Side-chain swaps in a minibinder against PYL4

The target is the abscisic acid receptor PYL4 from Arabidopsis thaliana.

Target sequence: MLAVHRPSSAVSDGDSVQIPMMIASFQKRFPSLSRDSTAARFHTHEVGPNQCCSAVIQEISAPISTVWSVVRRFDNPQAYKHFLKSCSVIGGDGDNVGSLRQVHVVSGLPAASSTERLDILDDERHVISFSVVGGDHRLSNYRSVTTLHPSPISGTVVVESYVVDVPPGNTKEETCDFVDVIVRCNLQSLAKIAENTAAESKKKMSL

Starting binder sequence: GEEEEEAIALFAEVLLEALSAENGGTLTDGMVDKAVDEFMKIAKIAAKFAQVPVTEEELKELRKKAKKIHKKELKKIKAARAARGESN

Predicted structure:
């Protein structure tokens, strides 16, 4: 089941508390999320006056360890991010904070490449975060945080939040509308991969 | 090209599933035009990001291509749901 929510345009008014309020609204549907939890803490962003921020939530019918094994791979984002045609680690080992990757984007999108730095990789708390530090695109100063949480019904809830500069000539709403749909595509793809992996593992165990 | 059509297909699946969720999980043929409308909104935003002016003729051609791909994706989603024993 796909559950996607985007905060109202008021969330983007340059105050870091706005995303925690949005996560609190998700908590009615996903009790594993808490205002005072890891999710609220990691999804707090400083948002400047010319930036917008948003978050996407995805329910995945697979164990956290299965989902984490895919999303944690900084060196292999194309495993679930299908708008990327290639990825190369160009600094560090790809598995430690400070690693740099260069990704190339499929044609038809307003980007050709991105250079990104791994900022957080916390296997115990299931947190990964990266920042865009260069590339041939118009979405400057993009930063994202992804966290995984247990769900008693489905297995895993994924929260991905971001902040990005609003390109000149665009509105905050337009910018977040575009980025939200990209994030939703990525998380839906992640869900399919993780759910297929979980289904195959269960099949092997029953035989 | 093929990459562009694959990108459109990714958007189509997300947009159709979002409309289905708003409609109680039901997925109908009438949702194609609504999904294409949303896709065209996103495409115009992307063109503004790229600072690429688009002509009305280019938008008409993109809409035709998007509609064809959205119809194909709707059939795929319905087939996948049927294979899992789910209703439309």
């Amino acid at each position: 089941m796909l559950a996607v929510h985007r905060p109202s345009s008021a969330v983007s008014d340059g105050d870091s508390v706005q995303i925690p309020m949005m996560i609190a609204s998700f908590q009615k549907r996903f009790p594993s999320l808490s205002r005072d939890s890891t999710a609220a803490r990691f999804h707090t962003h400083e948002v400047g006056p010319n930036q917008c921020c948003s978050a996407v939530i995805q329910e995945i019918s697979a164990p956290i360890s299965t989902v984490w094994s895919v999303v944690r791979r900084f060196d292999n984002p194309q495993a679930y991010k299908h708008f990327l045609k290639s990825c190369s680690v160009i600094g560090g080992d790809g598995d430690n904070v400070g690693s740099l990757r260069q990704v190339h984007v499929v044609s038809g999108l307003p980007a050709a490449s991105s250079t990104e730095r791994l900022d957080i990789l916390d296997d115990e708390r299931h947190v990964i975060s990266f920042s865009v530090v260069g590339g041939d695109h118009r979405l400057s100063n993009y930063r994202s945080v992804t966290t995984l949480h247990p769900s008693p019904i489905s297995g895993t809830v994924v929260v991905e939040s971001y902040v990005v500069d609003v390109p000149p000539g665009n509105t905050k709403e337009e910018t977040c509308d575009f980025v939200d749909v990209i994030v939703r595509c990525n998380l839906q793809s992640l869900a399919k991969i993780a759910e297929n992996t979980a289904a195959e593992s269960k099949k092997k165990m029953s035989l | 090209g093929e990459e562009e059509e694959e990108a459109i297909a990714l958007f189509a699946e997300v947009l159709l599933e979002a409309l289905s969720a708003e409609n109680g999980g039901t997925l109908t043929d009438g949702m194609v035009d609504k999904a294409v409308d949303e896709f065209m909104k996103i495409a115009k935003i992307a063109a503004k990001f790229a600072q690429v002016p688009v002509t009305e003729e280019e938008l008409k051609e993109l809409r035709k291509k998007a509609k064809k791909i959205h119809k194909k994706e709707l059939k795929k989603i319905k087939a996948a749901r049927a294979a899992r024993g789910e209703s439309n």

All structures and binding effects described here are computed, not measured.

Step 1. Think of Leu15Phe + Ile45Asn + Ala46Phe as a predicted downgrade to binding. The binder shifts, with Phe15 against target Cys185 and Phe46 against target Leu109, Phe178 and Val181, while Asn45 gives up the packing on target Glu174. The new rings may crowd the fit, but no swap is isolated. The starting design remains the parent, the best design so far.

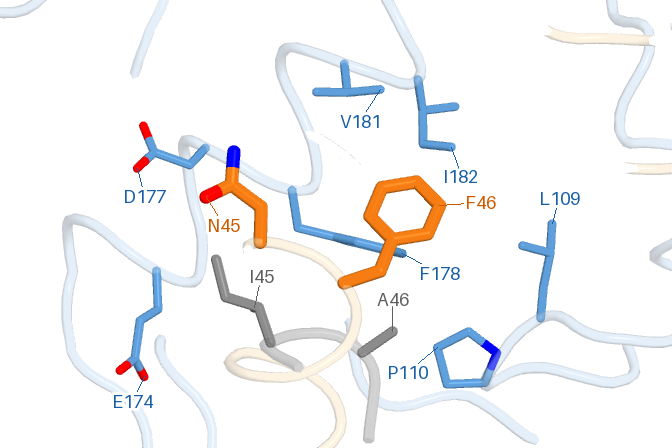
Ala46Phe + Ile45Asn near target Leu109, Glu174 and Phe178, with old side chains gray, new ones orange and target residues blue. The close-ups each come from a single predicted structure, whose polar contacts are dashed; the discussion ignores those that don't recur across predictions.

Step 2. On the computed evidence, Phe11Glu + Glu13Ser is a large loss for binding. In the binder's first helix, Phe11 rests on target Phe83, Leu109, Val181 and Ile182, a nonpolar patch that glutamate only grazes and probably suits poorly. Ser13 also forfeits a salt bridge to target Lys192. Both swaps are dropped.

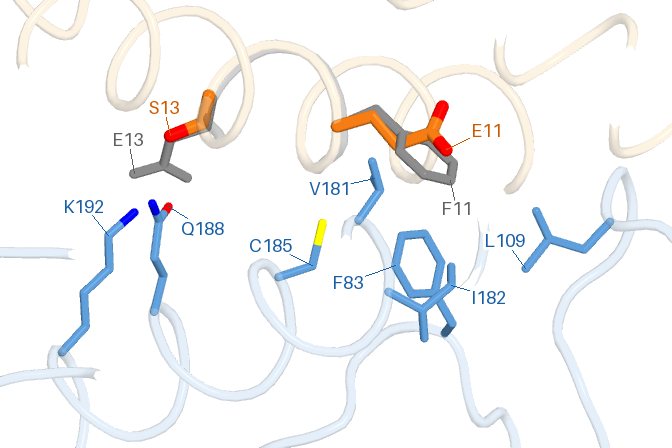
Phe11Glu + Glu13Ser with target Phe83, Leu109, Val181 and Lys192.

Step 3. With Phe11Arg + Ile45Gln in place, the binder is predicted to roughly match the parent, which stays. In a shifted pose, Arg11 lies against target Cys185 and hydrogen-bonds to target Gln188, while Gln45 makes only glancing contact. Arginine's reach may let it offset the lost aromatic packing.

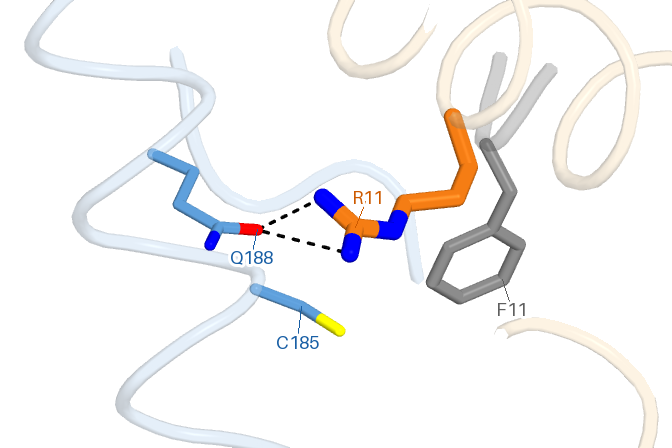
Phe11Arg with target Cys185 and Gln188, the old binder overlaid on the new pose.

Step 4. In the presence of Glu13Asn + Lys41Tyr, modelled binding appears enhanced. Asn13 loses the salt bridge to target Lys192. In the binder's second helix, Tyr41 replaces a salt bridge to target Asp177 with a hydrogen bond and packing. Neither charge pair seems essential, although the credit cannot be divided. This design becomes the parent.

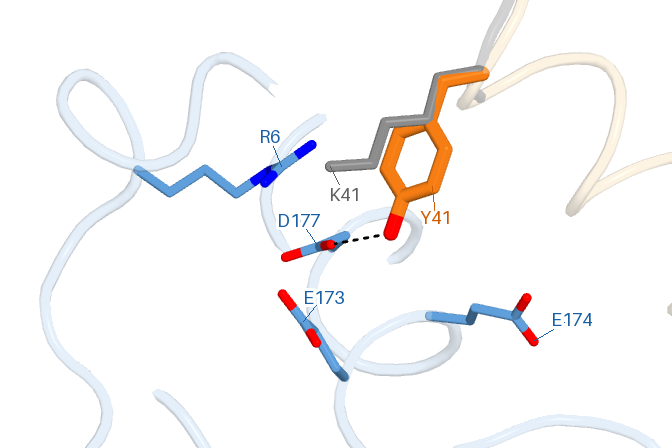
Lys41Tyr with target Glu173, Glu174 and Asp177.

Step 5. The interface after Val14Ile + Gln51Trp is predicted to be far less stable. Ile14 meets target Arg184, Cys185 and Gln188, just as valine does. Trp51, in a binder loop, stays against target Arg138 but loses glutamine's hydrogen bond. These modest changes do not explain so large a drop. The parent is kept.

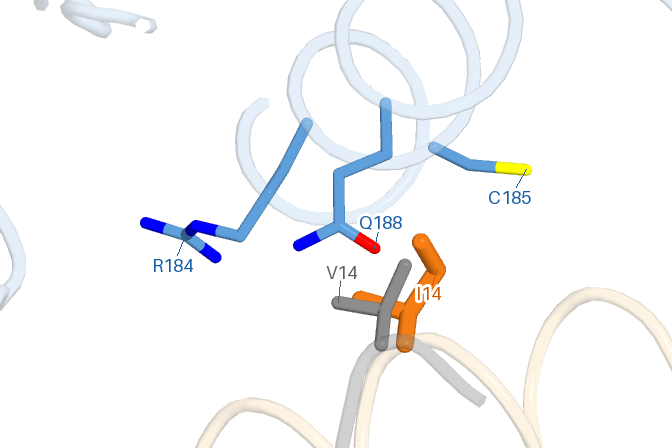
Val14Ile with target Arg184, Cys185 and Gln188.

Step 6. Glu22Lys + Tyr41Glu counts as a predicted upgrade to binding. Lys22 leaves target Val4 and only brushes target Met1, and Glu41 has no lasting partner. The binder repositions, bringing its Leu10, Phe11 and Glu17 against target Val106, Cys185 and Lys192, respectively. The benefit may come from this new seating, since both swapped positions lose contacts. Both swaps are carried forward.

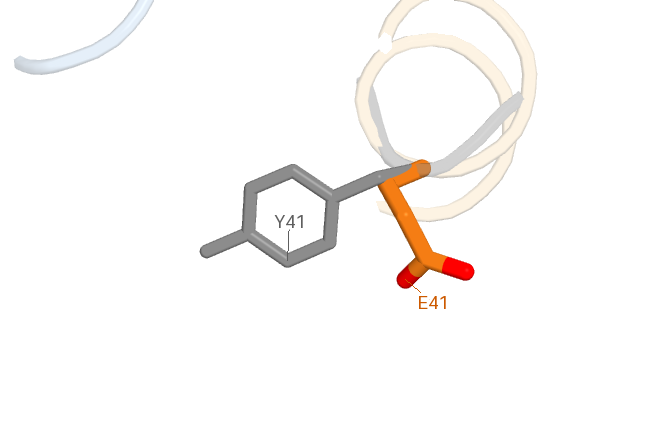
Tyr41Glu, the old binder overlaid on the new pose, with no target residue near enough to draw.

Step 7. As modelled, Glu6Arg + Phe49Ile is a non-event for binding. Arg6 skims target His82 and Val106. As the pose shifts, Ile49 keeps the ring's contacts with target Leu139, Pro167 and Phe178 and the backbone hydrogen bond to target Arg138, exchanging target Asn170 and Thr175 for Pro110. An aromatic ring seems dispensable here. The parent is unchanged.

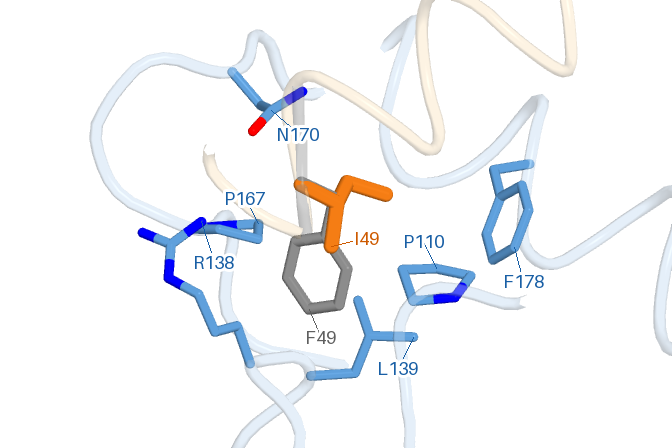
Phe49Ile with target Pro110, Leu139 and Phe178, the old binder overlaid on the new pose.

Step 8. With Ala18Asn + Phe49Val in place, the binder is expected to fall far short of the parent. The pose moves, and binder position 18 switches from target Gln188 to Arg184. Val49 holds only target Arg138, suggesting that it is too short for the nonpolar pocket, though Asn18 may contribute. Neither swap is retained.

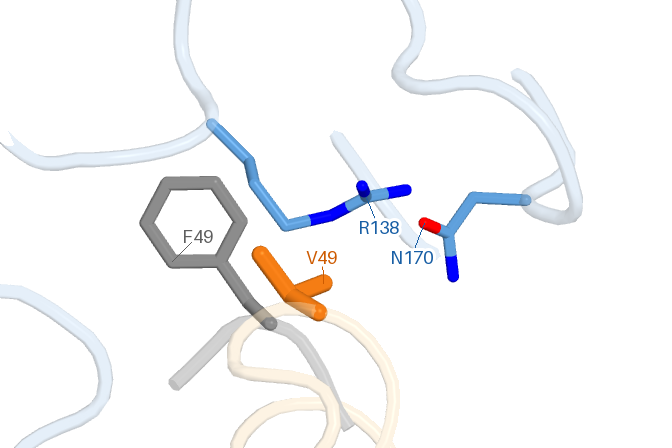
Phe49Val with target Arg138 and Asn170, the old binder overlaid on the new pose.

Step 9. In the presence of Glu6Arg + Leu15Phe + Phe49Ile, predicted binding appears slightly enhanced. In an altered pose, Arg6 has no stable contact and Ile49 sits as in step 7. Phe15 reaches target Val181, whereas leucine has no steady partner. Leu15Phe is the only difference from step 7, so this added nonpolar packing plausibly supplies the small gain. All three swaps enter the parent.

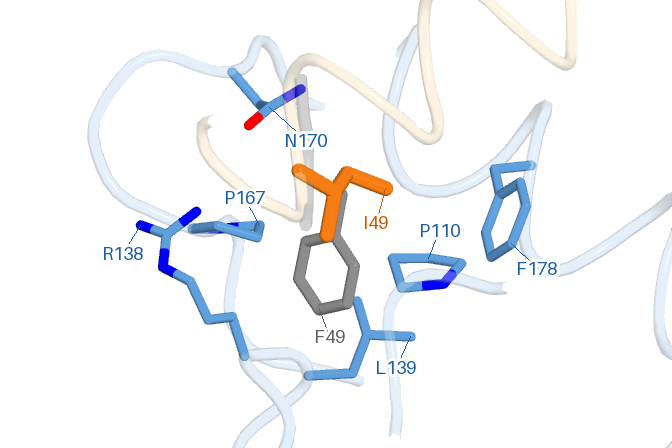
Phe49Ile with target Leu139, Pro167 and Phe178, the old binder overlaid on the new pose.

Step 10. The modelled interface after Phe11Val + Ala46Ser + Gln51Arg is about as stable as before. Val11 keeps only target Val181 and Cys185, and Ser46 only target Phe178. Arg51 hydrogen-bonds to the backbone of target Pro168 but brings a like charge near target Arg138. Gains and losses may cancel, and the parent stands.

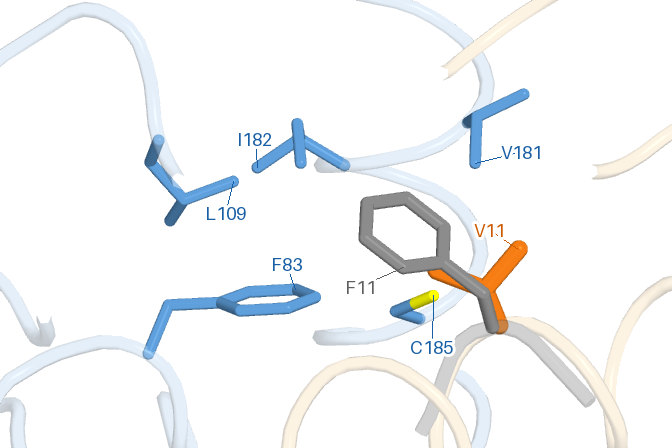
Phe11Val with target Phe83, Leu109, Val181 and Cys185.

Step 11. Think of Leu10Val + Phe11Met + Ile49Asp as a severe downgrade to predicted binding. No reliable pose emerges, so the new contacts are unknown. In the parent, Leu10 lies on target His82 and Phe83, and Phe11 and Ile49 cover nonpolar patches. Burying aspartate in place of Ile49 is one likely cost. The swaps are discarded.

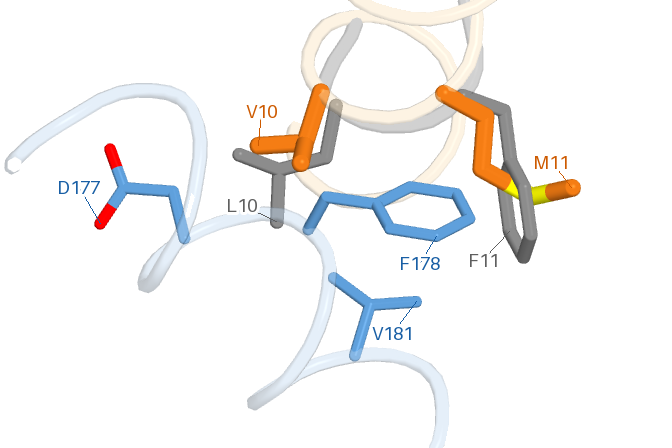
Phe11Met + Leu10Val with target Asp177, Phe178 and Val181, the old binder overlaid on the new pose.

Step 12. By prediction, Lys48Asn + Ile49Glu is a heavy loss for binding. Again the binder cannot be placed with confidence. Asn48 cannot reproduce lysine's salt bridge to target Glu174, but the feature shared with step 11 is an acid at binder position 49, which suggests that the pocket rejects negative charge. The parent is retained.

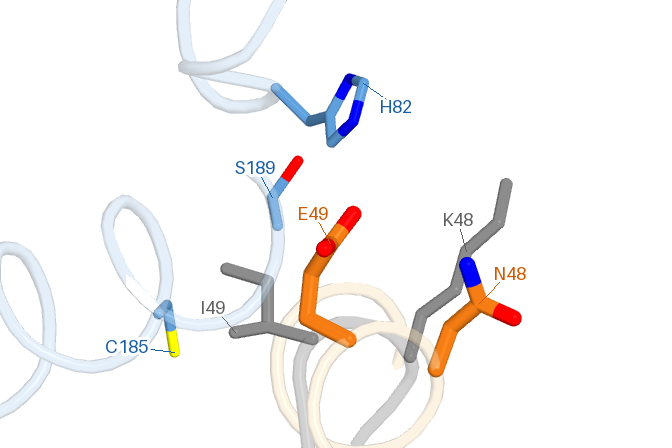
Ile49Glu + Lys48Asn with target His82, Cys185 and Ser189, the old binder overlaid on the new pose.

Step 13. With Ala7Tyr + Ile42Leu in place, the binder is predicted to underperform the parent. Tyr7 extends beyond target Phe83 to His82 and Val106, and Leu42 keeps target Phe178 and Val181. Elsewhere, binder Ile49 and Gln51 lose contacts with target Arg138, so the changed shapes may disturb the wider fit. Neither swap is kept.

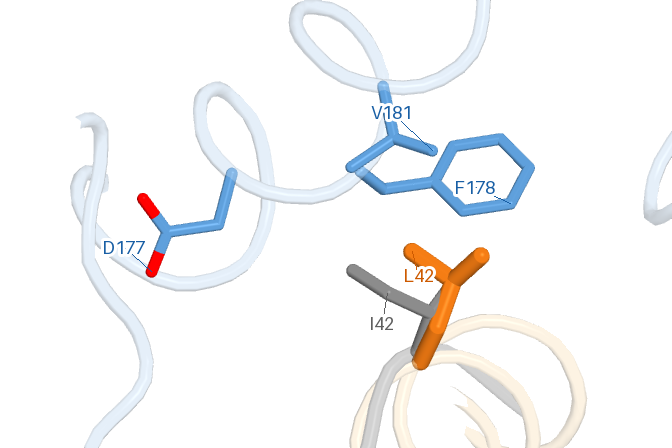
Ile42Leu with target Asp177, Phe178 and Val181.

Step 14. In the presence of Ala7Gly + Asn13Glu, computed binding appears essentially unaffected. Gly7 lacks the methyl group that rests on target Phe83, while Glu13 replaces a hydrogen bond to target Lys192 with a salt bridge. The two effects may be small or may offset each other. The parent carries on.

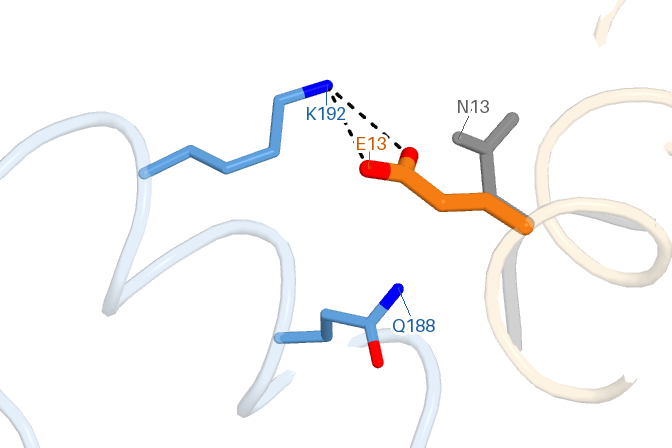
Asn13Glu with target Gln188 and Lys192.

Step 15. The interface after Phe15Asn + Ala46Tyr + Gln51Trp is expected to be far less stable, and the swaps are dropped. With no trustworthy pose, any explanation is tentative. Asn15 removes the ring that meets target Val181, and tyrosine may not fit where Ala46 sits against target Pro110 and Phe178. Trp51 also features in the large loss of step 5.

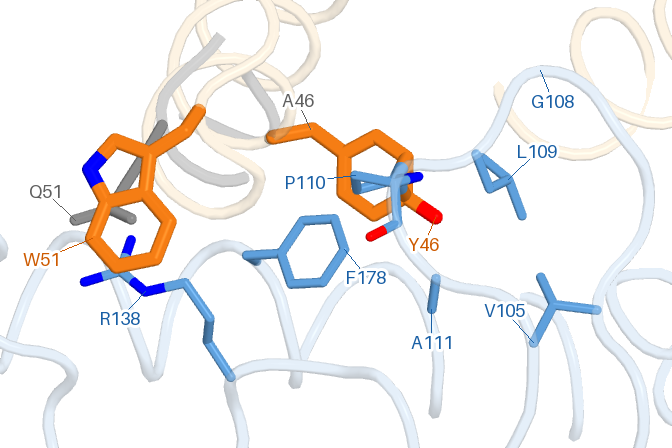
Ala46Tyr + Gln51Trp with target Pro110, Arg138 and Phe178.

Step 16. Phe15His + Ala50Met amounts to a predicted downgrade to binding. His15 scarcely reaches target Val181. Met50 adds target His137, Arg138 and Leu139 to alanine's contact with Pro110, but binder Ala46 and Ile49 both lose that proline. Methionine may displace its neighbors, or the more polar ring may be the cost. The parent stays.

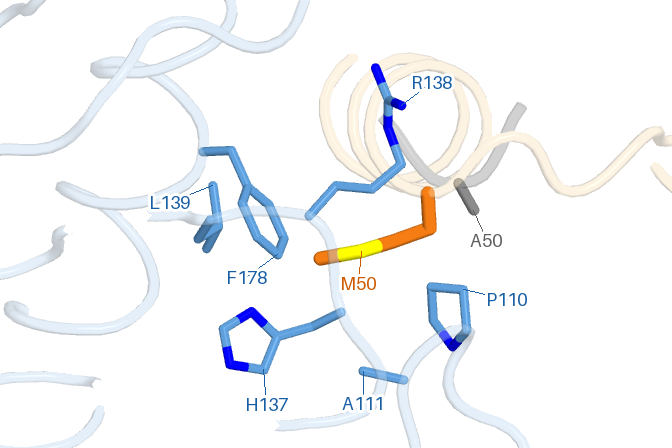
Ala50Met with target Pro110, His137, Arg138 and Leu139.

Step 17. As computed, Arg6Gln + Asn13His makes little difference to binding. Gln6, like arginine, has no persistent contact. His13 lies against target Met1, Gln188 and Lys192, and its hydrogen bond goes to Gln188 instead of Lys192. One polar contact seems to substitute for another, and the parent is unchanged.

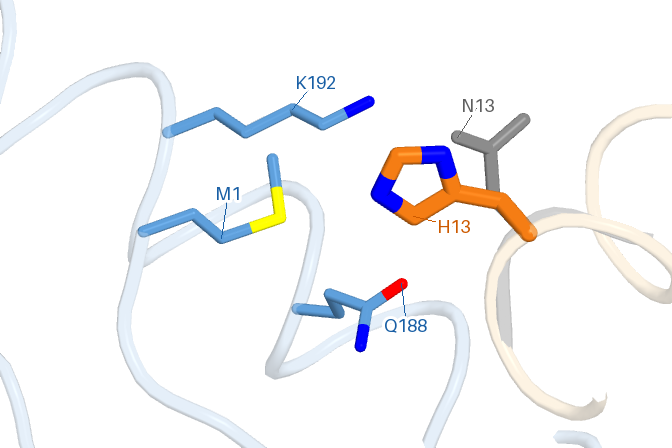
Asn13His with target Met1, Gln188 and Lys192.

Step 18. With Leu10Asp + Lys48Asn in place, the modelled binder trails the parent. Asp10 hydrogen-bonds to target His82 but leaves target Phe83. Asn48 trades the salt bridge to target Glu174 for hydrogen bonds to target Arg138, Asn170 and the Pro168 backbone. The new bonds apparently do not repay the lost packing and charge pairing. Neither swap is adopted.

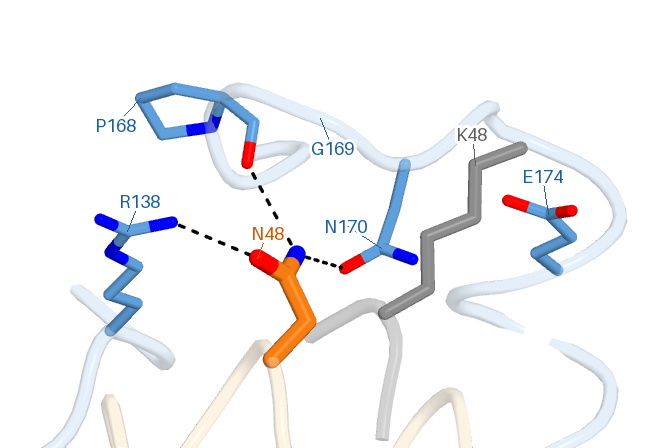
Lys48Asn with target Arg138, Pro168, Asn170 and Glu174.

The best design overall is that of step 9, which carries Glu6Arg + Glu13Asn + Leu15Phe + Glu22Lys + Lys41Glu + Phe49Ile. It is predicted to bind far better than the start, with a confidently modelled interface.

Final binder sequence: GEEEERAIALFANVFLEALSAKNGGTLTDGMVDKAVDEFMEIAKIAAKIAQVPVTEEELKELRKKAKKIHKKELKKIKAARAARGESN

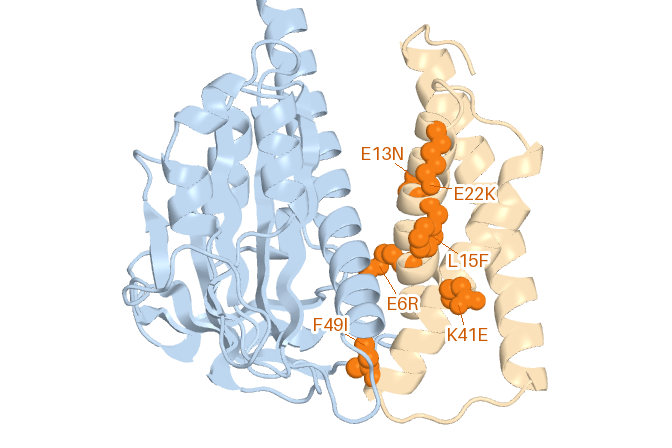
The final complex, with the target pale blue, the binder pale orange and side chains that differ from the start as orange spheres.

The predictions favor a binder that covers nonpolar surface on PYL4 with two helices. On the first, Leu10, Phe11 and Phe15 span target Phe83, Leu109, Val181 and Cys185, with Val14 against target Arg184. On the second, Ile42 and Ala46 meet target Phe178, and position 49 takes isoleucine or phenylalanine against target Leu139 and Pro167. Around this core, binder Glu3 pairs with target Lys85 and Ser107, and binder Lys48 with target Glu174. Binder positions 6 and 13 accept several polar residues, position 41 needs no direct contact, and position 11 tolerates valine or arginine in the combinations tried.

The predictions disfavor acids at binder positions 10, 11 and 49, valine at 49, polar replacements for Phe15, tryptophan at 51, and bulky residues in place of the alanines at 7, 46 and 50. These preferences are inferred from combined swaps, but they suggest that preserving the fit of the nonpolar core matters more than adding contacts.